# Designing a minibinder against a DUF6883 domain

A phenylalanine on a strand of the target, a DUF6883 domain-containing protein from Chloroflexota, marks a site that also includes valines, a methionine, a proline and several acidic residues.

Target sequence: MMDSAGGDAMKLPNAENARIEPAKITNYLLSLDSERGRSKAKFFMEFGFHREEWQRLMNTLLVHGGNHDVTRVIETQHGTKFTVEGAIQTPDGRNPLVRTVWMIYHGSDVPWLITAHPRRR

Starting binder, 70 residues: NREELERLERMIRLFIRATIRFIKTLIRKLKSGSGLSEEERAADIRRIERNKKSLKRLRAAQAAVRAALQ

Modelled complex:
């Protein structure tokens, strides 16, 4: 039910149309061979995600982007970045806190996933 | 502190801009009319109304933060 304090005001704009490039999952977030993504891949795999079922992580991150509050907005040369923070639904049920980062490029209204990682202190 | 309030004001301002842009996109979609079922149209109208309410709340929050920055 609606909560006036936590309503739609601070959600990722146009989240129902958000997109993730499959290579962002297969070649970065679930790739132990990616130098920049390796620690993220270890994290997601520890919580039950597998490269063989990469679509499961993609769908989970799309849900995350639409269901949690935006905590940071940054204007960049290429568009506006939105950081979303909240628990993800993991296969093992531990549901850790994650940040997802989304870009809405100039001239578009569609959010695209840039990255995802554990929430740090 | 002042720095945190300035970041919050910037965040709200960018949210307002994105919300307005989304409302405009929905209005254009409804005016074109092409290919929309009655249910899709009704859903988009409800979406516009929700975002207008959100916009009102965002503008109130922006005003409060700006006043605190005085």
């Amino acid at each position: 039910m609606m909560d006036s304090a936590g309503g739609d005001a601070m959600k990722l704009p146009n989240a129902e149309n958000a997109r993730i490039e499959p290579a962002k999952i297969t070649n970065y977030l679930l790739s132990l061979d990616s130098e920049r993504g390796r620690s993220k891949a270890k994290f997601f795999m520890e919580f039950g995600f597998h490269r063989e079922e990469w679509q499961r992580l993609m769908n989970t991150l799309l849900v995350h982007g639409g269901n949690h509050d935006v905590t940071r907005v940054i204007e960049t040369q290429h568009g506006t970045k939105f950081t979303v923070e909240g628990a993800i639904q993991t296969p093992d049920g531990r549901n850790p806190l994650v940040r997802t980062v989304w870009m809405i490029y100039h001239g578009s209204d569609v959010p695209w996933l840039i990255t995802a990682h554990p929430r740090r202190r | 502190n002042r720095e945190e309030l300035e970041r919050l004001e910037r965040m709200i301002r960018l949210f307002i801009r994105a919300t307005i842009r989304f409302i405009k996109t929905l209005i254009r979609k409804l005016k074109s009319g092409s290919g929309l079922s009655e249910e899709e149209r009704a859903a988009d109208i409800r979406r516009i109304e929700r975002n207008k309410k959100s916009l009102k709340r965002l503008r109130a929050a922006q005003a409060a933060v700006r006043a605190a920055l005085q």

All structures and outcomes here come from computation, not laboratory measurement.

Initially, the binder's first helix lays M11, L14 and F15 against target V73 and its surroundings, while binder A18 grazes the phenylalanine, target F82. On the second helix, binder R47 forms a salt bridge with target E16. Each mutant makes substitutions in the binder, starting from the best design so far.

## 1. M11Y/R21F/R50G

Problem: Would M11Y/R21F/R50G bind any differently from the starting design?

Solution: Yes, it is predicted to bind more weakly, and is set aside. Binder M11 originally rests on target M10, T71 and V73, whereas the two arginines make little or no contact. The mutant cannot be placed reliably on the target, so the cause stays open.

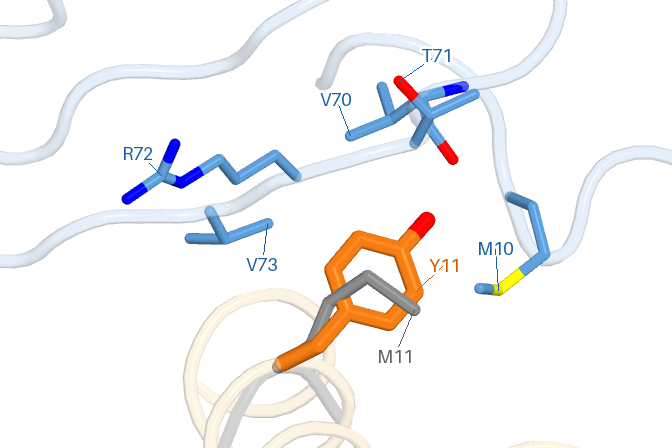
M11Y laid onto the earlier pose, with the old side chain gray, the new one orange, and target residues including M10, T71 and V73 blue. In every panel, a dashed line is a polar contact in that particular model; only those that persist from model to model count as bonds in the text.

## 2. F15E/R21P/S54A

Problem: Does F15E/R21P/S54A undermine what the starting design does well?

Solution: Yes, predicted binding suffers, and the starting design stays. No dependable binding arrangement emerges. Glutamate puts a charge where binder F15 meets the nonpolar target residues M10, P13, V70 and V73, and proline may disrupt the first helix. Either could be responsible.

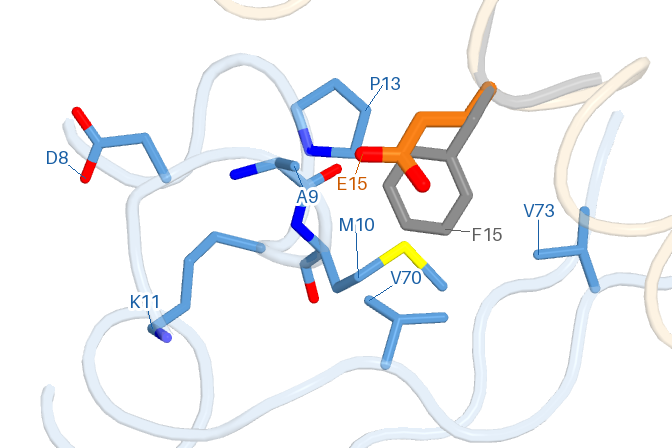
F15E laid onto the earlier pose, near target M10, P13, V70 and V73.

## 3. L14A/F15L/A18S

Problem: If L14A/F15L/A18S were adopted, would it be worth keeping?

Solution: No, computed binding declines. Binder L14, which lies against target V73 and E75, shrinks along with its neighbour F15, and position 18 becomes polar. The first helix may offer too little nonpolar surface, but the mutant's placement is too uncertain to tell.

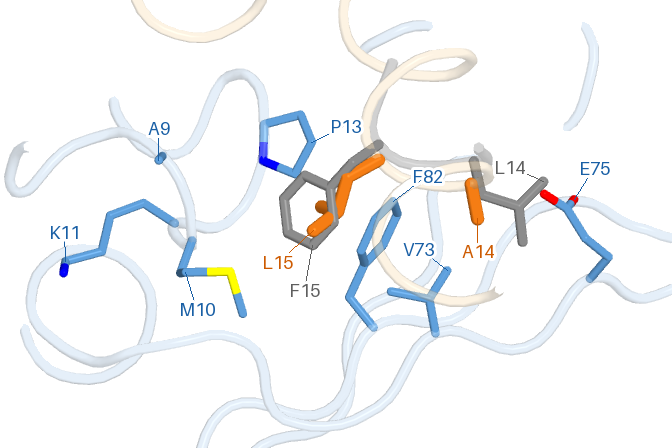
F15L and L14A with target M10, P13, V73, E75 and F82.

## 4. L14V/L58M

Problem: True or false: L14V/L58M would outperform the starting design.

Solution: False, the two are predicted to tie, so the starting design remains. Binder V14 keeps leucine's contacts with target V73 and E75, suggesting that a shorter branched side chain can serve. Binder M58 loses a faint touch on target A9 and M10, while binder T25 gains contact with target D109.

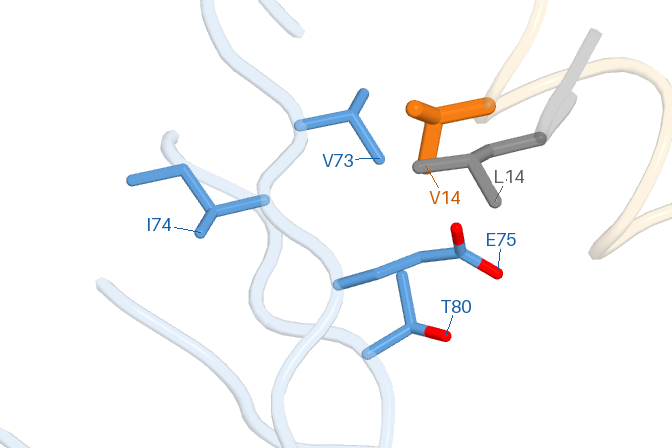
L14V with target V73, E75 and T80.

## 5. F15M/R50K

Problem: How, does F15M/R50K change binding?

Solution: It greatly boosts predicted binding, and becomes the best design so far. Binder M15 keeps phenylalanine's contacts with target M10, P13, V70 and V73, but trades target K11 for F82. Binder M11 also gains target R72. A flexible methionine may fit this nonpolar patch better than a rigid ring. Position 50 has no steady contact before or after, though its contribution cannot be separated out.

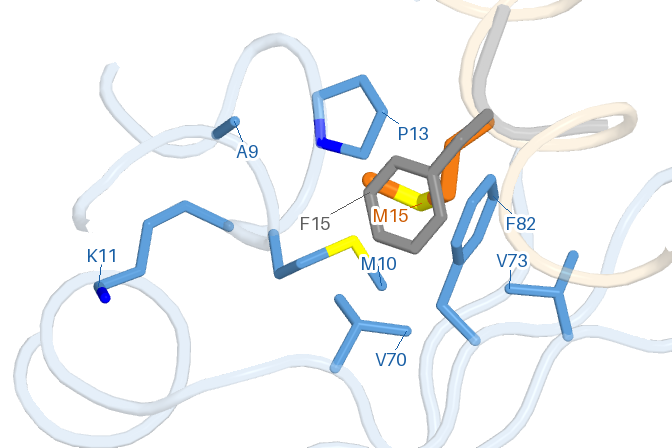
F15M with target M10, P13, V70, V73 and F82.

## 6. S54T/R57S/A61K

Problem: Is S54T/R57S/A61K a stronger binder than the best design so far?

Solution: Yes, it is modelled as stronger, and all three substitutions carry forward. They lie on the second helix, near the target's N-terminal stretch. Binder R57 and A61 rest on target A9 and A5 respectively; their replacements only brush this region, as position 54 does throughout. These lighter contacts do not explain the gain.

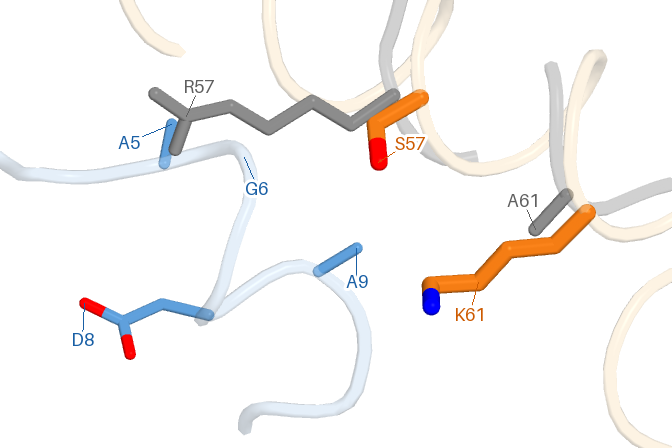
R57S and A61K with target A5, G6, D8 and A9.

## 7. L14I/M15Y/R17A

Problem: Would L14I/M15Y/R17A bind any differently from the best design so far?

Solution: Yes, more weakly by prediction, so it is dropped. Binder Y15 loses methionine's contacts with target V70 and V73, perhaps because its ring fits poorly. Binder I14 no longer reaches target E75, and A17 cannot keep arginine's salt bridge to it. The binder shifts, pairing its R21 with target E75 but separating its R47 from target E16.

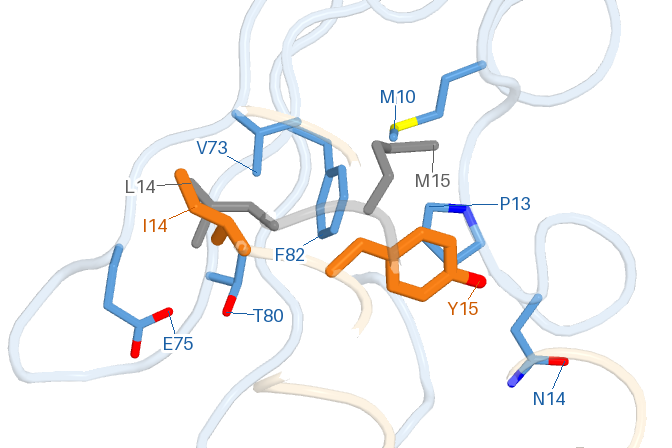
M15Y and L14I with target M10, P13, V73, E75 and F82.

## 8. I12V/R17Q/A18S

Problem: Does I12V/R17Q/A18S undermine the best design so far?

Solution: No, it keeps pace in predicted binding, though it is not adopted. Binder Q17 reduces the salt bridge with target E75 to a glancing contact. Meanwhile binder V12 gains target M10, and binder S18 adds a light touch on target T80. Gains and losses may cancel.

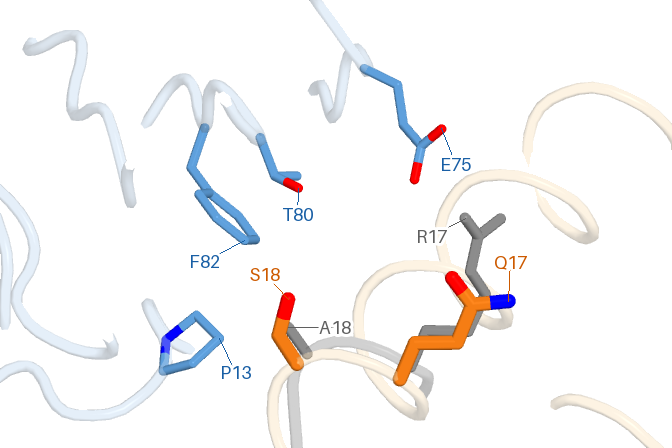
A18S and R17Q with target P13, E75, T80 and F82.

## 9. R21E/K50Q/K53R

Problem: If R21E/K50Q/K53R were adopted, would it be worth keeping?

Solution: No, expected binding declines sharply. Binder R21 only skims target I104, S108 and D109, and glutamate loses even that; positions 50 and 53 make no steady contact either way. Charge may explain more than contacts do: the binder loses two positive charges and gains a negative one while facing target E16, E75 and D109.

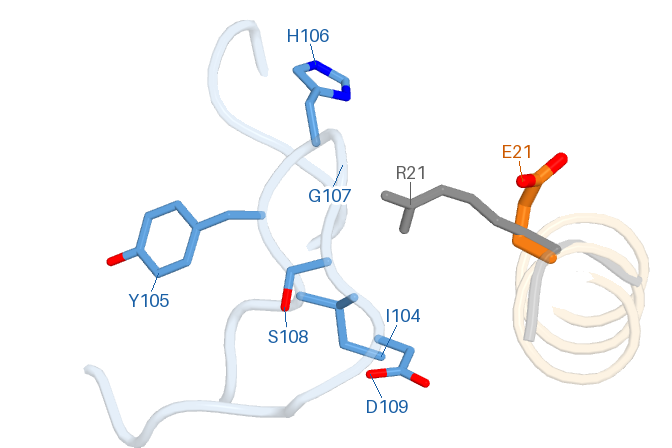
R21E with target I104, S108 and D109.

## 10. M11Y/T19I

Problem: True or false: M11Y/T19I would outperform the best design so far.

Solution: True, it is predicted to bind better, and both substitutions are kept. Binder Y11 lies along target T71, R72 and V73, giving up M10. Binder I19 reaches target P13, where threonine had no steady contact, plausibly extending the nonpolar interface. M11Y also appears in the unsuccessful mutant 1, so its companions seem to matter.

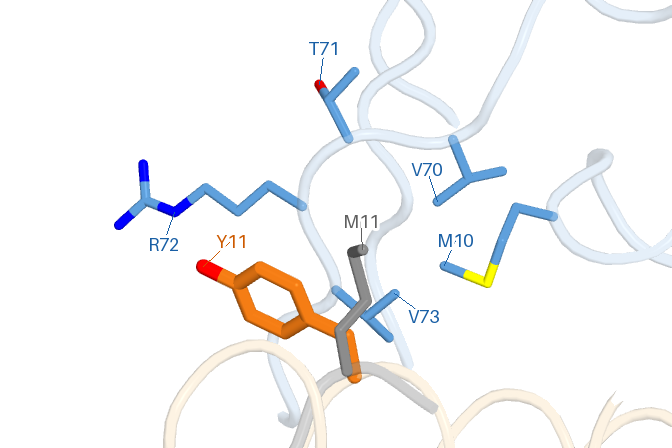
M11Y with target M10, T71, R72 and V73.

## 11. Y11R/A64K

Problem: How, briefly, does Y11R/A64K change binding?

Solution: It erodes predicted binding and is set aside. Binder R11 meets target M10 and hydrogen-bonds to the backbone of target T71, but loses tyrosine's contacts with target R72 and V73. Binder position 64 stays out of steady contact. Elsewhere, binder T25 loses a hydrogen bond to target D109 while binder R21 gains one to target T80. These mixed changes point to no single cause.

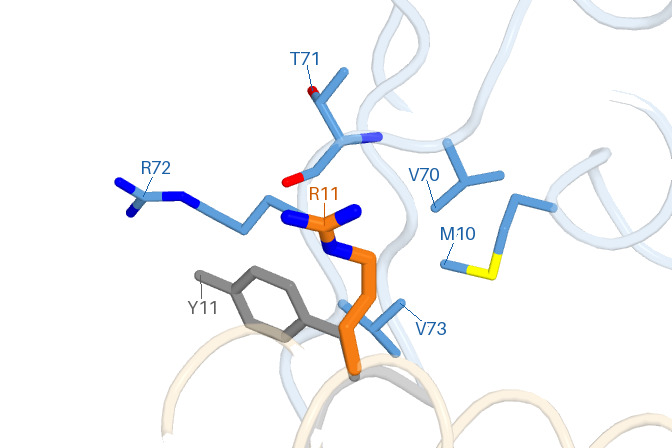
Y11R with target M10, T71, R72 and V73.

## 12. R17Q/S57G/L58A

Problem: Is R17Q/S57G/L58A a stronger binder than the best design so far?

Solution: No, it is computed to be weaker, and is discarded. Binder A58 loses leucine's packing against target A9, and binder Q17 loses a light touch on target E75. Binder G57 grazes target G6 instead of A9 and, being flexible, may loosen the second helix.

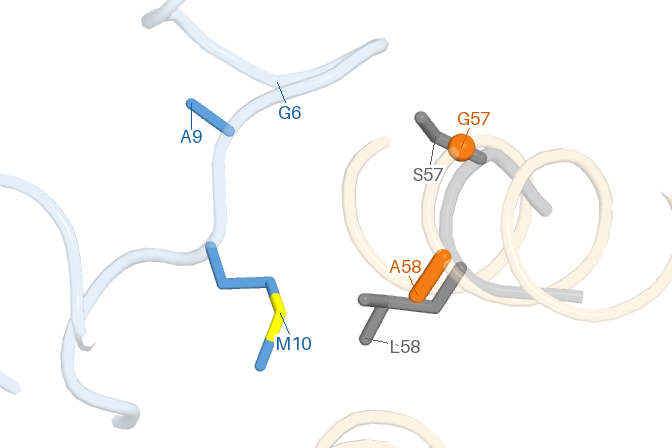
S57G and L58A with target G6, A9 and M10.

## 13. Y11M/M15F/K61A

Problem: Would Y11M/M15F/K61A bind any differently from the best design so far?

Solution: Yes, it is predicted to bind far more weakly, so these returns to starting residues are rejected. Binder M11 trades target T71 for M10, binder A61 loses lysine's packing against target M2 and M10, and binder L58 slips off target A9. Binder F15 touches the same residues as methionine, so any difference there may lie in how well it fits.

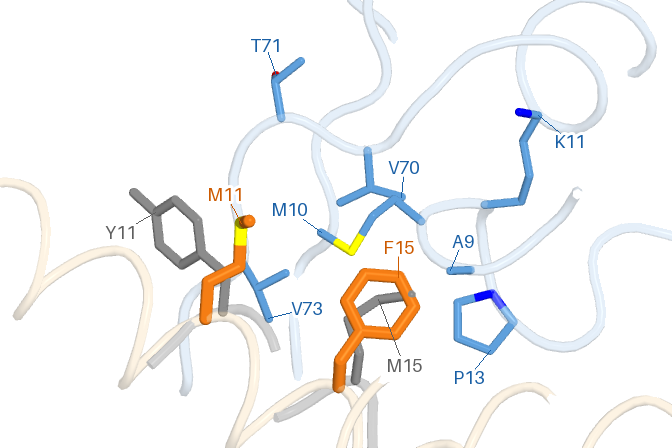
M15F and Y11M with target M10, P13, V70, T71 and V73.

## 14. Y11R/F22I/K29R

Problem: Does Y11R/F22I/K29R undermine the best design so far?

Solution: No, it builds on it, with stronger predicted binding, and carries forward. Binder R11 again trades target R72 and V73 for M10 and a hydrogen bond to the T71 backbone. Binder I22 keeps target D109 but leaves N14, and position 29 has no steady contact.

The binder shifts, bringing its I12, A18 and T25 against target M10, F82 and G107 respectively, although its T25 hydrogen bond to target D109 and R47 salt bridge to target E16 break. Since Y11R also occurs in mutant 11, the gain may reflect this new seating more than arginine alone.

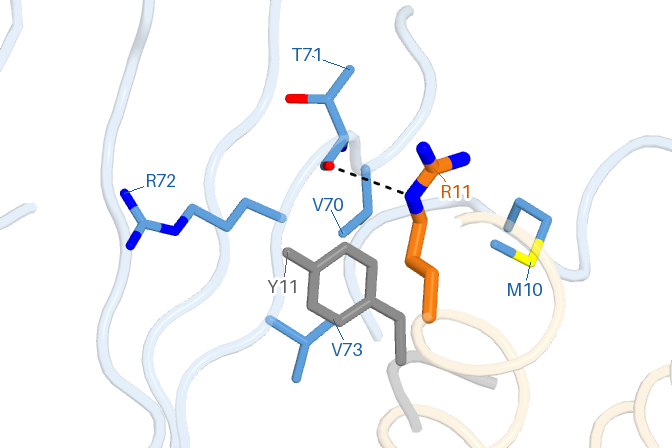
Y11R with target M10, V70, T71, R72 and V73.

## 15. A18L/R47M

Problem: If A18L/R47M were adopted, would it be worth keeping?

Solution: No, modelled binding falls steeply. Binder R47 by now forms a salt bridge with target D109; neutral methionine loses it and lies against target N14 and E16. Binder L18 reaches target T80 as well as F82, but binder M15 loses target V70, and binder T25 loses target G107 and S108. The larger side chain may wedge the first helix away.

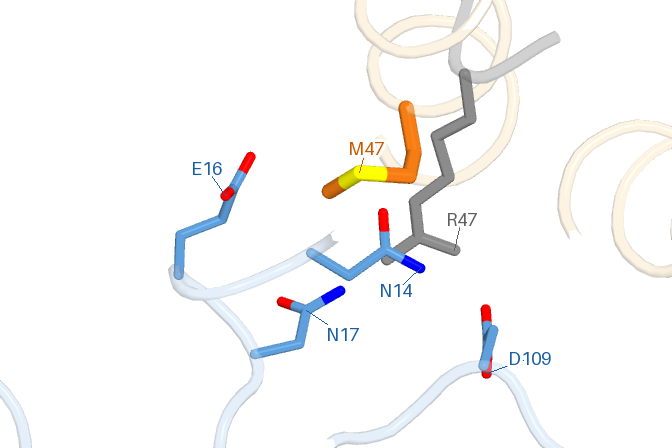
R47M with target N14, E16, N17 and D109.

## 16. R11K/A18L/L58F

Problem: True or false: R11K/A18L/L58F would outperform the best design so far.

Solution: False, it is predicted to bind far more weakly, and is dropped. Binder K11 lacks arginine's hydrogen bond to target T71, and binder position 58 moves from target A9 to M10. Binder L18 adds target T80 and I104, yet binder I12, M15 and I19 lose target M10, V70 and P13 respectively. Crowding at position 18 is again plausible, though A18L is never tested alone.

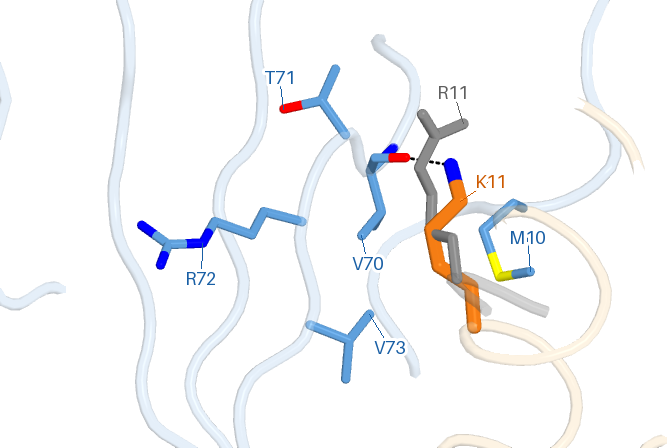
R11K with target M10, T71 and V73.

## The final design

Mutant 14 is the best overall, with far stronger predicted binding than the start. It carries M11R/F15M/T19I/F22I/K29R/R50K/S54T/R57S/A61K.

Final sequence: NREELERLERRIRLMIRAIIRIIKTLIRRLKSGSGLSEEERAADIRRIEKNKKTLKSLRAKQAAVRAALQ

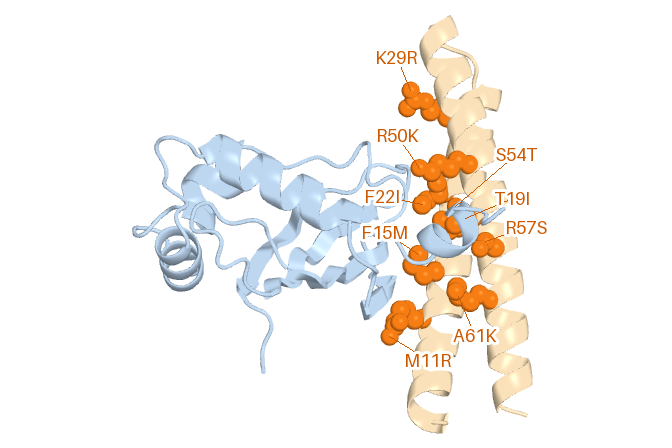
The final complex, with the target pale blue, the binder pale orange and side chains that differ from the start as orange spheres.

## What this target wants

The predictions favor a first helix with a close-fitting nonpolar face. At its centre, a flexible methionine at binder position 15 spans target M10, P13, V70, V73 and F82. Branched nonpolar residues at 12, 14 and 19 surround it, and a small residue at 18 sits against target F82. Position 11 can meet the target's T71 strand with tyrosine or arginine, depending on the accompanying substitutions.

Around this core, the predictions favor positive charge: binder R17 and R21 pair with target E75, binder R47 with target D109, and binder K50 with target E16. Binder I22 and T25 cover the target's G107 to D109 loop, while binder T54, L58 and K61 rest against target A9 and M10.

Because substitutions always come in groups, the warnings are inferences. The predictions favor avoiding rings or a negative charge at binder position 15, bulk at 18, proline or glycine within the helices, and a broad loss of positive charge facing the target's acidic residues.